Engineer: The target is Ribonuclease VapC, with this sequence: MVDTSVLIDPPPEAAMPEEASVAAITLAELVAGVHATRDPNERAARQDRLHRVQATLEALPFDAEAARAYGRVFAAITGAGRKARGKRAIDLLIAATALSVGLPLYTRNIDDFSGLEGVVDIVEVRA

The starting design is an 85-residue minibinder: PSLREKVEALIRDLEGIPSAKAAFLARIFQIALANSENIDSEVFIEAVRLVAKTLIDYVEDEMEDPEARRATIRAFERFLESLDQ

Computed backbone of the complex, before any changes:
Amino acid sequence: MVDTSVLIDPPPEAAMPEEASVAAITLAELVAGVHATRDPNERAARQDRLHRVQATLEALPFDAEAARAYGRVFAAITGAGRKARGKRAIDLLIAATALSVGLPLYTRNIDDFSGLEGVVDIVEVRA
Amino acid sequence: PSLREKVEALIRDLEGIPSAKAAFLARIFQIALANSENIDSEVFIEAVRLVAKTLIDYVEDEMEDPEARRATIRAFERFLESLDQ
């Protein structure tokens, strides 16, 4: 499963997971991003990216299994003495989705998931 | 009121706030409702409570408009109170 950072700046295909998927929450984040810009050219670019993502990646729901997995994610963060703050709060929902389906989470921003080592398989995308 | 009705009330409250971030938060709960049928309500209620508390922290840190921020936090607080009833 890939997060927003990978969708915005995709690596070469060889560095992508074999079967790429995206959280439905990440799609909602991309939709919000289309409406958040005032620049018509940027809005069009964000809309094109959203369309490509919807056409090419499987969207994974935030469902009851993801909600159960969230309890484990929350416990790990609070057990590490960290708080779910700012954008990290959304990242935890995405991590819970990945945990619920047993998939690795691919991100360019591995520090955003600090504290989840051993709970969710976090894969840093460097390319 | 059922958990579904409580979540629907939260969605309506968030949709009434003129903020792209509040609309995004409403959409998170819409996604959860659309994909959550015949669940163990006790386990789901606890998970939703934790998510709501986490999203209050998001709102405090990321929502710049003070009026929209206060309205969004009040909507989540009403929702959390309704879960205790």
């Amino acid at each position: 499963m890939v997060d927003t950072s990978v969708l915005i700046d995709p690596p070469p295909e060889a560095a992508m997971p074999e079967e790429a998927s995206v959280a439905a929450i990440t799609l909602a984040e991309l939709v919000a991003g289309v409406h958040a810009t005032r620049d018509p050219n940027e809005r069009a670019a964000r809309q094109d990216r959203l369309h490509r993502v919807q056409a090419t990646l499987e969207a994974l729901p935030f469902d009851a299994e993801a909600a159960r997995a969230y309890g484990r994610v929350f416990a790990a963060i609070t057990g590490a003495g960290r708080k779910a703050r700012g954008k990290r709060a959304i990242d935890l929902l995405i991590a819970a989705t990945a945990l619920s389906v047993g998939l690795p989470l691919y991100t360019r921003n591995i520090d955003d998931f600090s504290g989840l080592e051993g709970v969710v398989d976090i894969v840093e995308v460097r390319a | 009121p059922s958990l579904r009705e409580k979540v629907e009330a939260l969605i309506r409250d968030l949709e009434g706030i003129p903020s792209a971030k509040a609309a995004f938060l409403a959409r998170i709960f819409q996604i959860a409702l659309a994909n959550s049928e015949n669940i163990d309500s006790e386990v789901f209620i606890e998970a939703v409570r934790l998510v709501a508390k986490t999203l209050i922290d998001y709102v405090e840190d990321e929502m710049e408009d003070p009026e929209a921020r206060r309205a969004t936090i009040r909507a989540f607080e009403r929702f959390l109170e309704s879960l205790d009833q």

Analyst: Every structure and binding effect here is a computed estimate, not a measurement.

Engineer: Is Thr54Met, in the binder's third helix, expected to enhance or reduce affinity?

Analyst: It is expected to reduce it. Neither the starting design nor this candidate has a reliable placement on the target, so contacts cannot explain the drop. The start remains the working design.

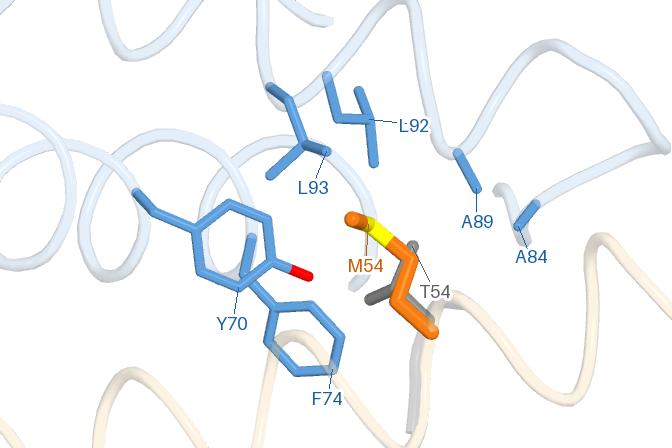
Thr54Met, with the old side chain gray, the new one orange, and target residues including Tyr70, Phe74 and Ala84 blue. Here and below, any dashes link polar atoms that lie close in one sampled model; the discussion ignores those that don't recur across predictions.

Engineer: Compared with the working design, does Tyr58Arg improve binding?

Analyst: No, predicted binding declines, so tyrosine stays. An aromatic ring in helix 3 gives way to a flexible, positive side chain, but both versions are too uncertainly placed to show why that hurts.

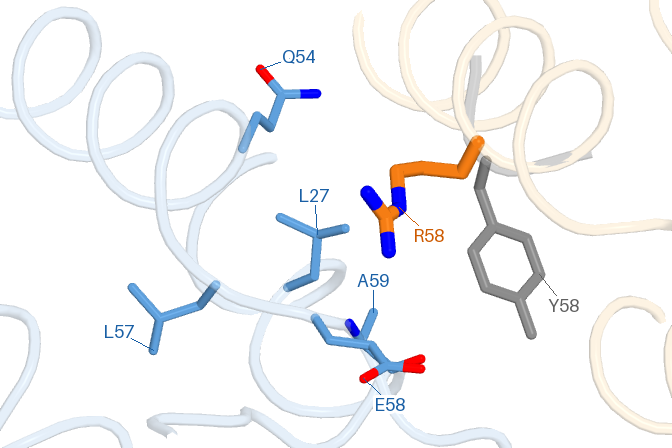
Tyr58Arg, with the old binder laid onto the new pose, near target Leu27, Gln54 and Glu58.

Engineer: Give a verdict on Leu55Met+Tyr58Phe: tighter, looser or the same?

Analyst: Looser, by prediction, and the pair is dropped. It makes one helix 3 side chain more flexible and removes a hydroxyl from another. With no settled binding mode, I have no contacts to interpret.

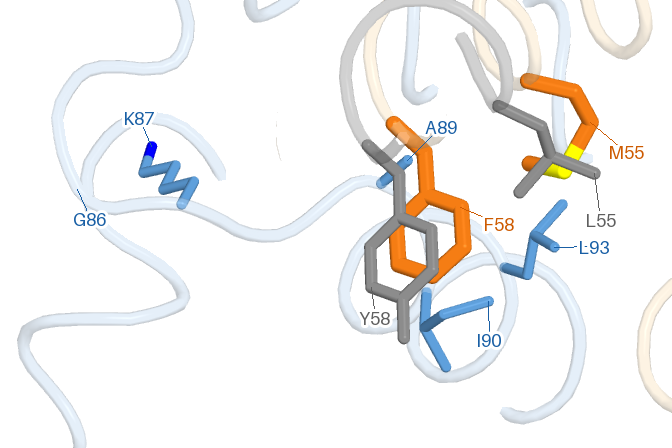
Leu55Met+Tyr58Phe beside target Gly86, Ile90 and Leu93.

Engineer: Does Glu62His do anything to binding at all?

Analyst: Yes, it weakens modelled binding, so glutamate stays. Helix 3 loses a negative charge, but where the binder sits is unresolved before and after.

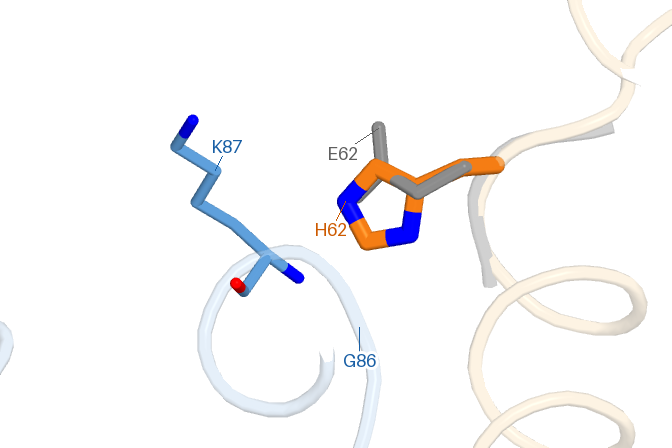
Glu62His beside target Gly86 and Lys87.

Engineer: What happens to binding with Val43Glu?

Analyst: It is predicted to go up. The binder now takes a well-defined position, with Glu43 in helix 3 resting against target Arg68 and forming a salt bridge to it. Valine cannot pair with that positive charge, so the acid plausibly helps locate the helix. This candidate becomes the working design.

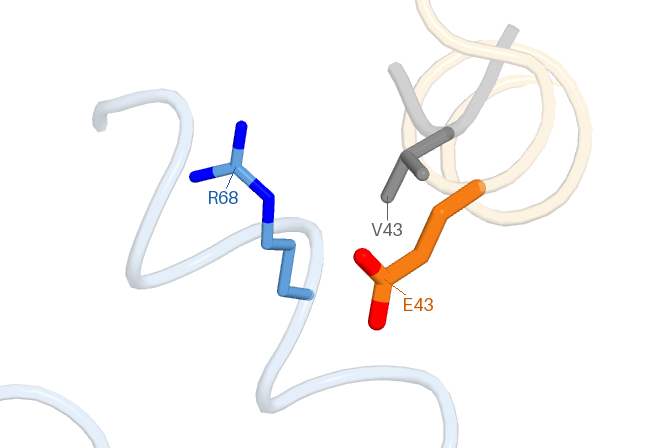
Val43Glu next to target Arg68.

Engineer: I only have budget for substitutions that improve binding. Does Tyr58Leu qualify?

Analyst: It doesn't; predicted binding falls sharply. In the working design, Tyr58 lies against target Gly86 and Ile90, whereas with leucine the binder has no dependable placement. Leucine is hydrophobic too, which suggests this patch needs the reach or flat face of a ring.

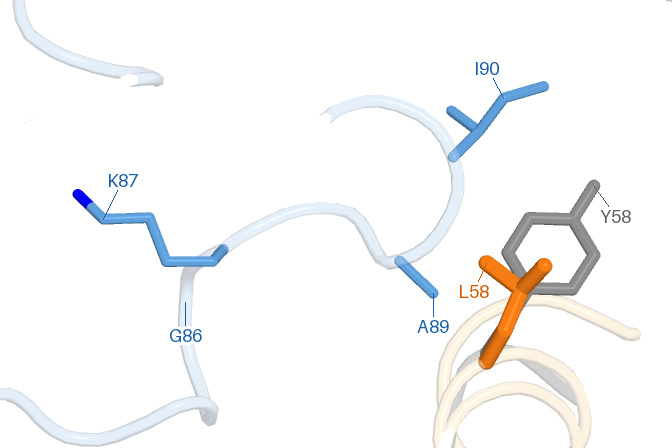
Tyr58Leu with target Gly86, Lys87, Ala89 and Ile90.

Engineer: Should I expect Phe24Tyr+Leu50Phe to raise or lower affinity?

Analyst: Expect it to lower affinity greatly, so neither is kept. Binder Phe24 in helix 2 meets target Ala28, Glu29 and Ile90, while Leu50 in helix 3 meets target Tyr70 and Phe74. After the change, the docking becomes uncertain. A buried hydroxyl or an oversized ring could be responsible, but the two are not separated.

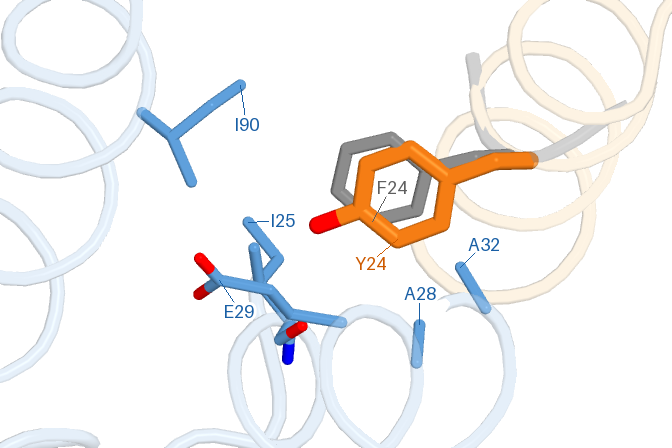
Phe24Tyr, with the candidate laid onto the earlier design's pose, near target Ala28, Glu29 and Ile90.

Engineer: Does the Glu62Tyr version bind better than the working design?

Analyst: No, computed binding declines, and it is set aside. Binder Glu62 rests against target Lys87, and with tyrosine the complex is no longer well defined. An acid probably suits that positive neighbourhood better than a ring does, which would also fit the histidine result.

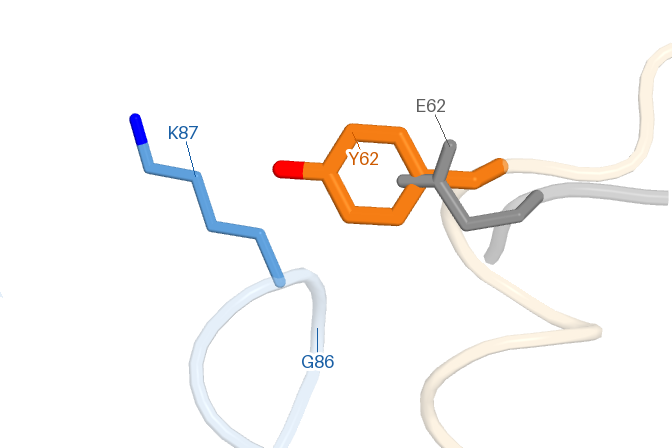
Glu62Tyr near target Gly86 and Lys87.

Engineer: Is binding tighter, looser or the same with Leu55Phe?

Analyst: Looser in the prediction, so leucine stays. Binder Leu55 only grazes target Ile90 and Leu93, yet a larger ring unsettles the binder's placement. A light contact need not mean spare room, and phenylalanine may crowd the interface or the binder's own core.

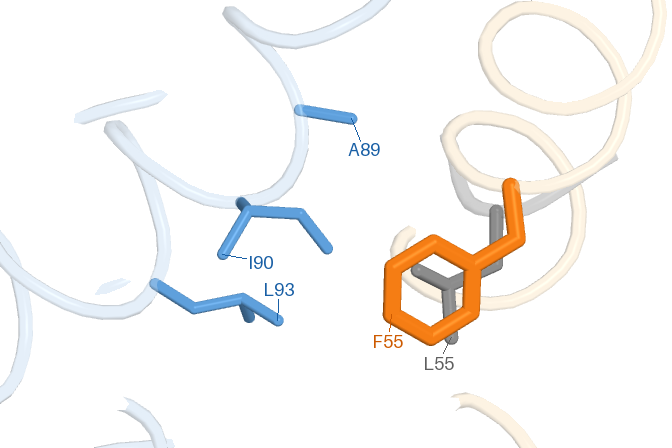
Leu55Phe with target Ala89, Ile90 and Leu93.

Engineer: Does Asp57Leu have any effect on binding?

Analyst: Not really, it is predicted to be neutral. Asp57 in helix 3 has no consistent partner, while leucine leans on target Arg85. Binder Glu60 and Asp61 also gain salt bridges to Arg85, and Thr54 meets target Tyr70. These added contacts bring no clear benefit, and the candidate is not carried forward.

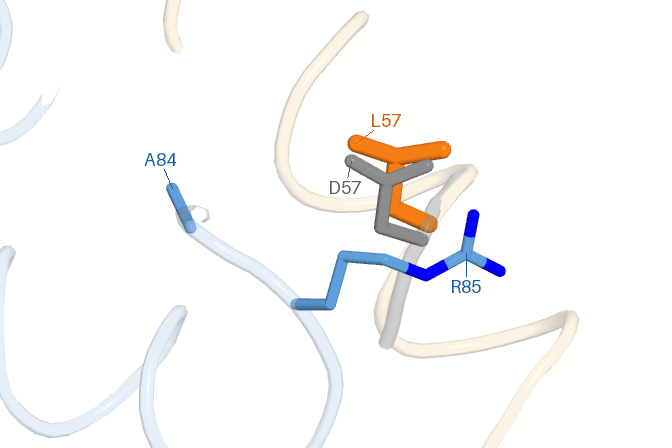
Asp57Leu beside target Ala84 and Arg85.

Engineer: How does binding respond to Ala32Tyr?

Analyst: It is expected to rise a great deal. Alanine in helix 2 only brushes target Phe62. Tyrosine spreads across Phe62 and Asp63 in a target loop and Ala64 and Ala67 in the adjoining helix, and its backbone hydrogen-bonds to that of Phe62.

Nearby, binder Ile28 shifts from target Leu93 to Phe62, binder Val51 also reaches Phe62, and binder Phe44 trades target Ala67 for Arg68. The ring seems to cover surface that alanine leaves open, seating both helices around Phe62. This is now the working design.

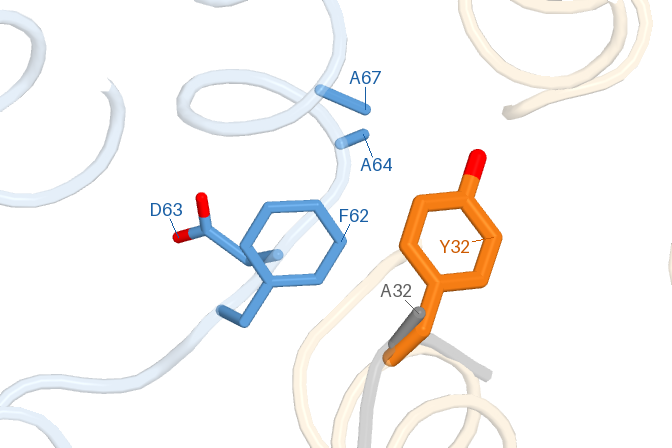
Ala32Tyr with target Phe62, Asp63, Ala64 and Ala67.

Engineer: If I pay only for better binding, does Arg27Val qualify?

Analyst: It doesn't; modelled binding drops steeply. Arg27 in helix 2 lies against target Ala28, and with valine the binder cannot be placed reliably. That contact hardly explains so large a loss. Valine branches close to the backbone and may destabilize the helix.

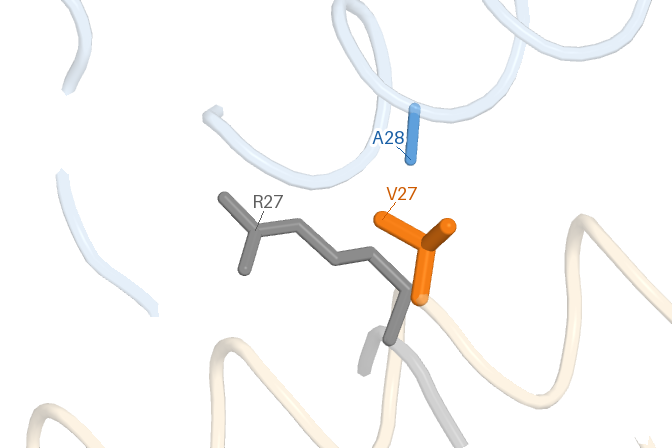
Arg27Val next to target Ala28.

Engineer: Is Phe44Asp+Asp57Gly expected to be affinity-enhancing or affinity-reducing?

Analyst: It is expected to be enhancing, and both helix 3 substitutions enter the working design. Phe44 lies against target Ala64 and Arg68, whereas Asp44 forms a salt bridge with Arg68, joining binder Glu43. Gly57 gives up the packing and salt bridge that Asp57 by now has with target Arg85, and only skims Arg85 and Gly86.

Binder Ala47, Thr54 and Leu55 gain contacts with target Arg68, Ala84 and Leu93, respectively. Another acid at Arg68 is an appealing explanation, but neither substitution can be credited alone.

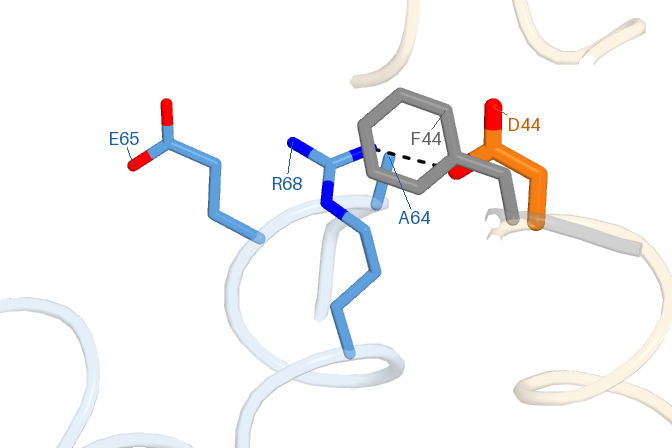
Phe44Asp with target Ala64, Glu65 and Arg68.

Engineer: Against that working design, does Arg27Asp+Thr54Ser improve binding?

Analyst: No, predicted binding is on a par, so the pair is not adopted. Asp27 makes only glancing contact with target Ala28. Ser54 keeps threonine's hydrogen bond and packing with target Tyr70 but loses Ala84 and Ala89. Binder Phe24 and Tyr58 gain contacts while Val51 and Leu55 lose some. Unless the substitutions offset each other, position 27 does not seem to need a positive charge.

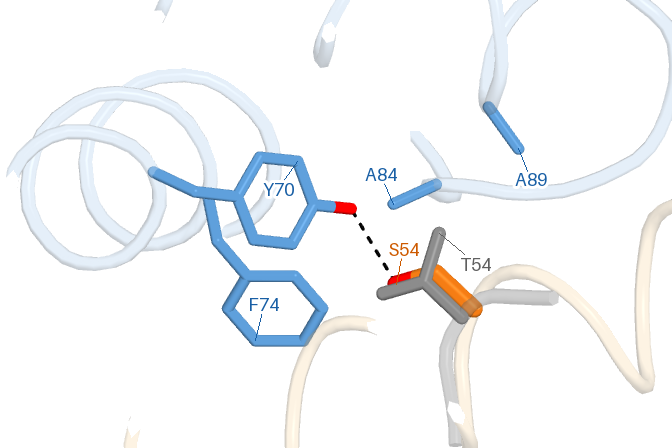
Thr54Ser among target Tyr70, Phe74, Ala84 and Ala89.

Engineer: What is the verdict on Arg27Lys+Tyr58Phe: tighter, looser or the same?

Analyst: About the same, as computed, and the working design stands. Lys27 has less contact with target Ala28 than arginine does, and Phe58 rests on target Ile90 as tyrosine does. Binder Glu62 loses its hydrogen bond to the backbone of target Lys87. Given the leucine and arginine results at 58, the ring appears to matter more than its hydroxyl.

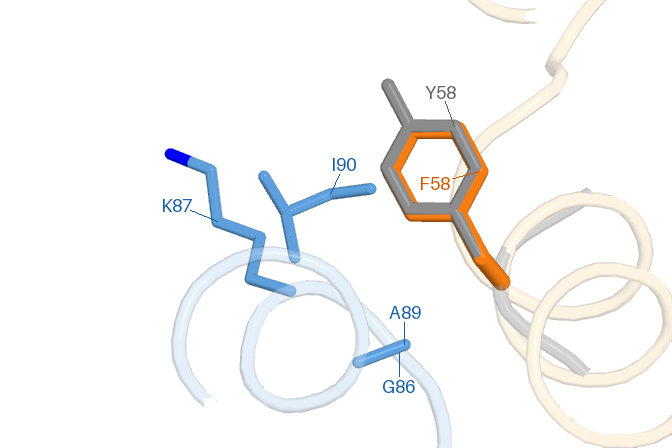
Tyr58Phe near target Gly86, Lys87, Ala89 and Ile90.

Engineer: Does Thr54Phe change binding at all?

Analyst: Yes, it is predicted to weaken it, so threonine stays. The ring keeps contact with target Tyr70 and Ala84 and reaches Phe74, but loses Ala89 and the hydrogen bond to Tyr70. Binder Glu43 also loses its salt bridge, and Val51 and Leu55 come away from target Phe62 and Leu93, respectively. The bulk may be displacing helix 3.

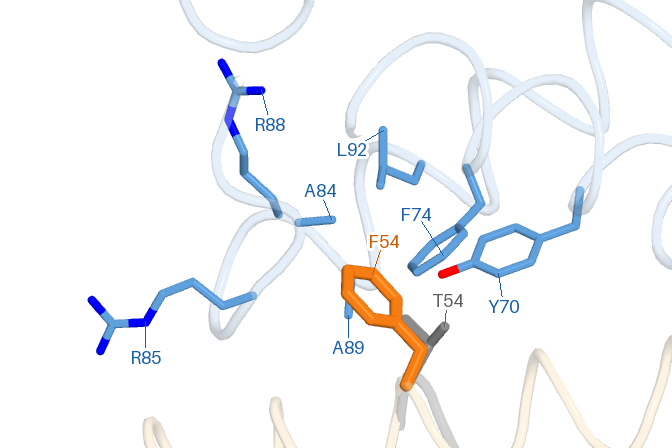
Thr54Phe amid target residues including Tyr70, Phe74, Ala84 and Ala89.

Engineer: What happens to binding in the Val51Trp+Thr54Asp candidate?

Analyst: It is predicted to fall a long way, and both are discarded. Val51 in helix 3 nestles among target Phe62, Tyr70 and Leu93, and tryptophan loses Tyr70. Asp54 still hydrogen-bonds to Tyr70 but exchanges Ala84 and Ala89 for Phe74.

Helix 2 rearranges too: despite some new contacts, its Phe24, Ile28 and Ile31 part from target Ile25, Phe62 and Pro61, respectively. Tryptophan's size or a partly buried charge could be the cause, and the hydrogen bond does not rescue the pair.

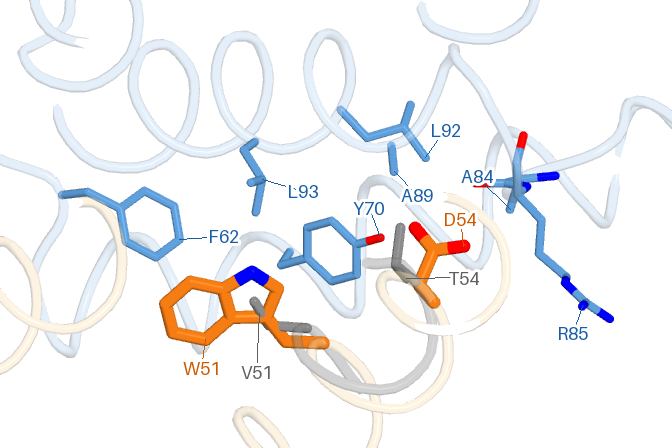
Val51Trp+Thr54Asp with target residues including Phe62, Tyr70 and Leu93.

Engineer: Does Asn35His earn a place in a budget reserved for improvements?

Analyst: It doesn't; computed binding is flat. Either side chain at this helix 2 position rests on target Pro61. Binder Tyr32 loses its packing against target Phe62, and Glu43 its salt bridge to target Arg68, with no evident cost. That lost bridge alone therefore probably does not explain the Thr54Phe result.

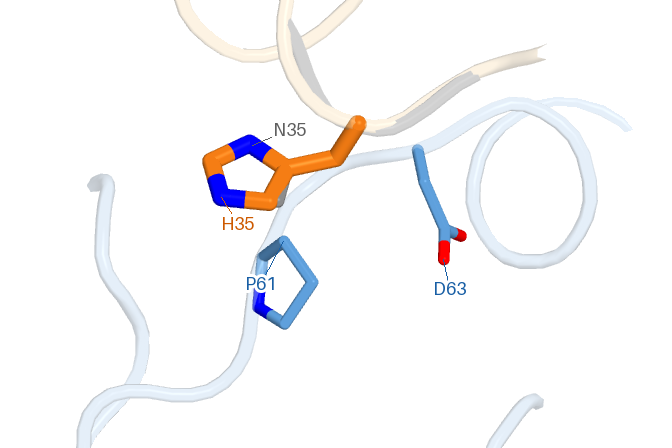
Asn35His beside target Pro61 and Asp63.

Engineer: Would Glu60Gln be expected to enhance or reduce affinity?

Analyst: It is expected to do neither, so glutamate stays. Glu60 in helix 3 forms a salt bridge with target Arg85, which neutral glutamine scarcely reaches. The bridge may be dispensable because binder Asp61 also pairs with that arginine.

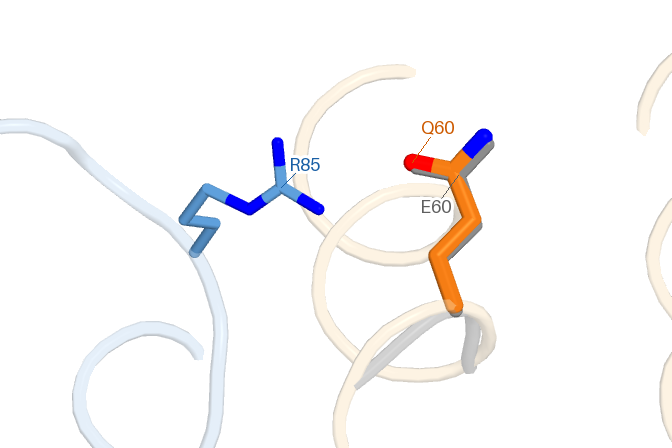
Glu60Gln next to target Arg85.

Engineer: Which design comes out best overall?

Analyst: The one carrying Ala32Tyr+Val43Glu+Phe44Asp+Asp57Gly. It is predicted to bind far better than the start, with a confidently modelled interface.

Its sequence is: PSLREKVEALIRDLEGIPSAKAAFLARIFQIYLANSENIDSEEDIEAVRLVAKTLIGYVEDEMEDPEARRATIRAFERFLESLDQ

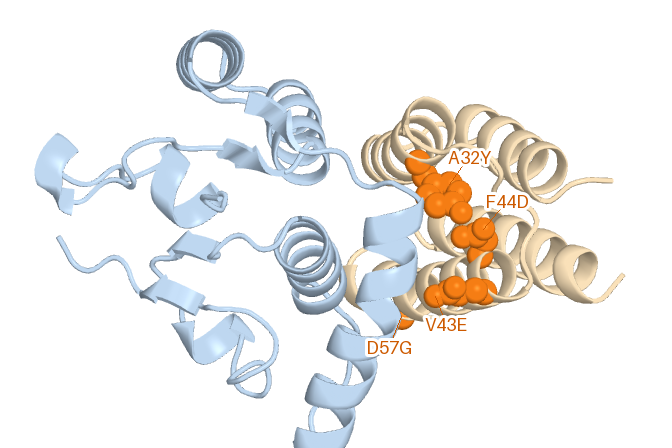
The whole final complex, with the target pale blue, the binder pale orange, and side chains that differ from the start as orange spheres.

Engineer: What does this target want from a binder?

Analyst: The predictions favor two helices covering a hydrophobic patch, with acids toward its ends. On binder helix 2, they favor tyrosine at 32, lying across target Phe62 to Ala64 and Ala67. Binder Phe24, Ile28 and Ile31 extend that packing around target Ile25 and Phe62.

On helix 3, they favor an acid at 43 facing target Arg68, and another at 44, though that gain comes together with glycine at 57. Moderately sized aliphatic residues at 50, 51 and 55 cover target Phe62, Tyr70, Phe74 and Leu93. Position 54 suits a small hydroxyl side chain that hydrogen-bonds to target Tyr70, 58 an aromatic ring against target Ile90, and 62 glutamate beside target Lys87. Positions 35, 57 and 60 look more tolerant, as does 27 among charged residues.

The predictions argue against valine at 27, losing the ring at 58, replacing the acid at 62 with a ring, and adding bulk at 54 or 55. Enlarging 24, 50 or 51 also looks risky, although that evidence comes only from paired substitutions.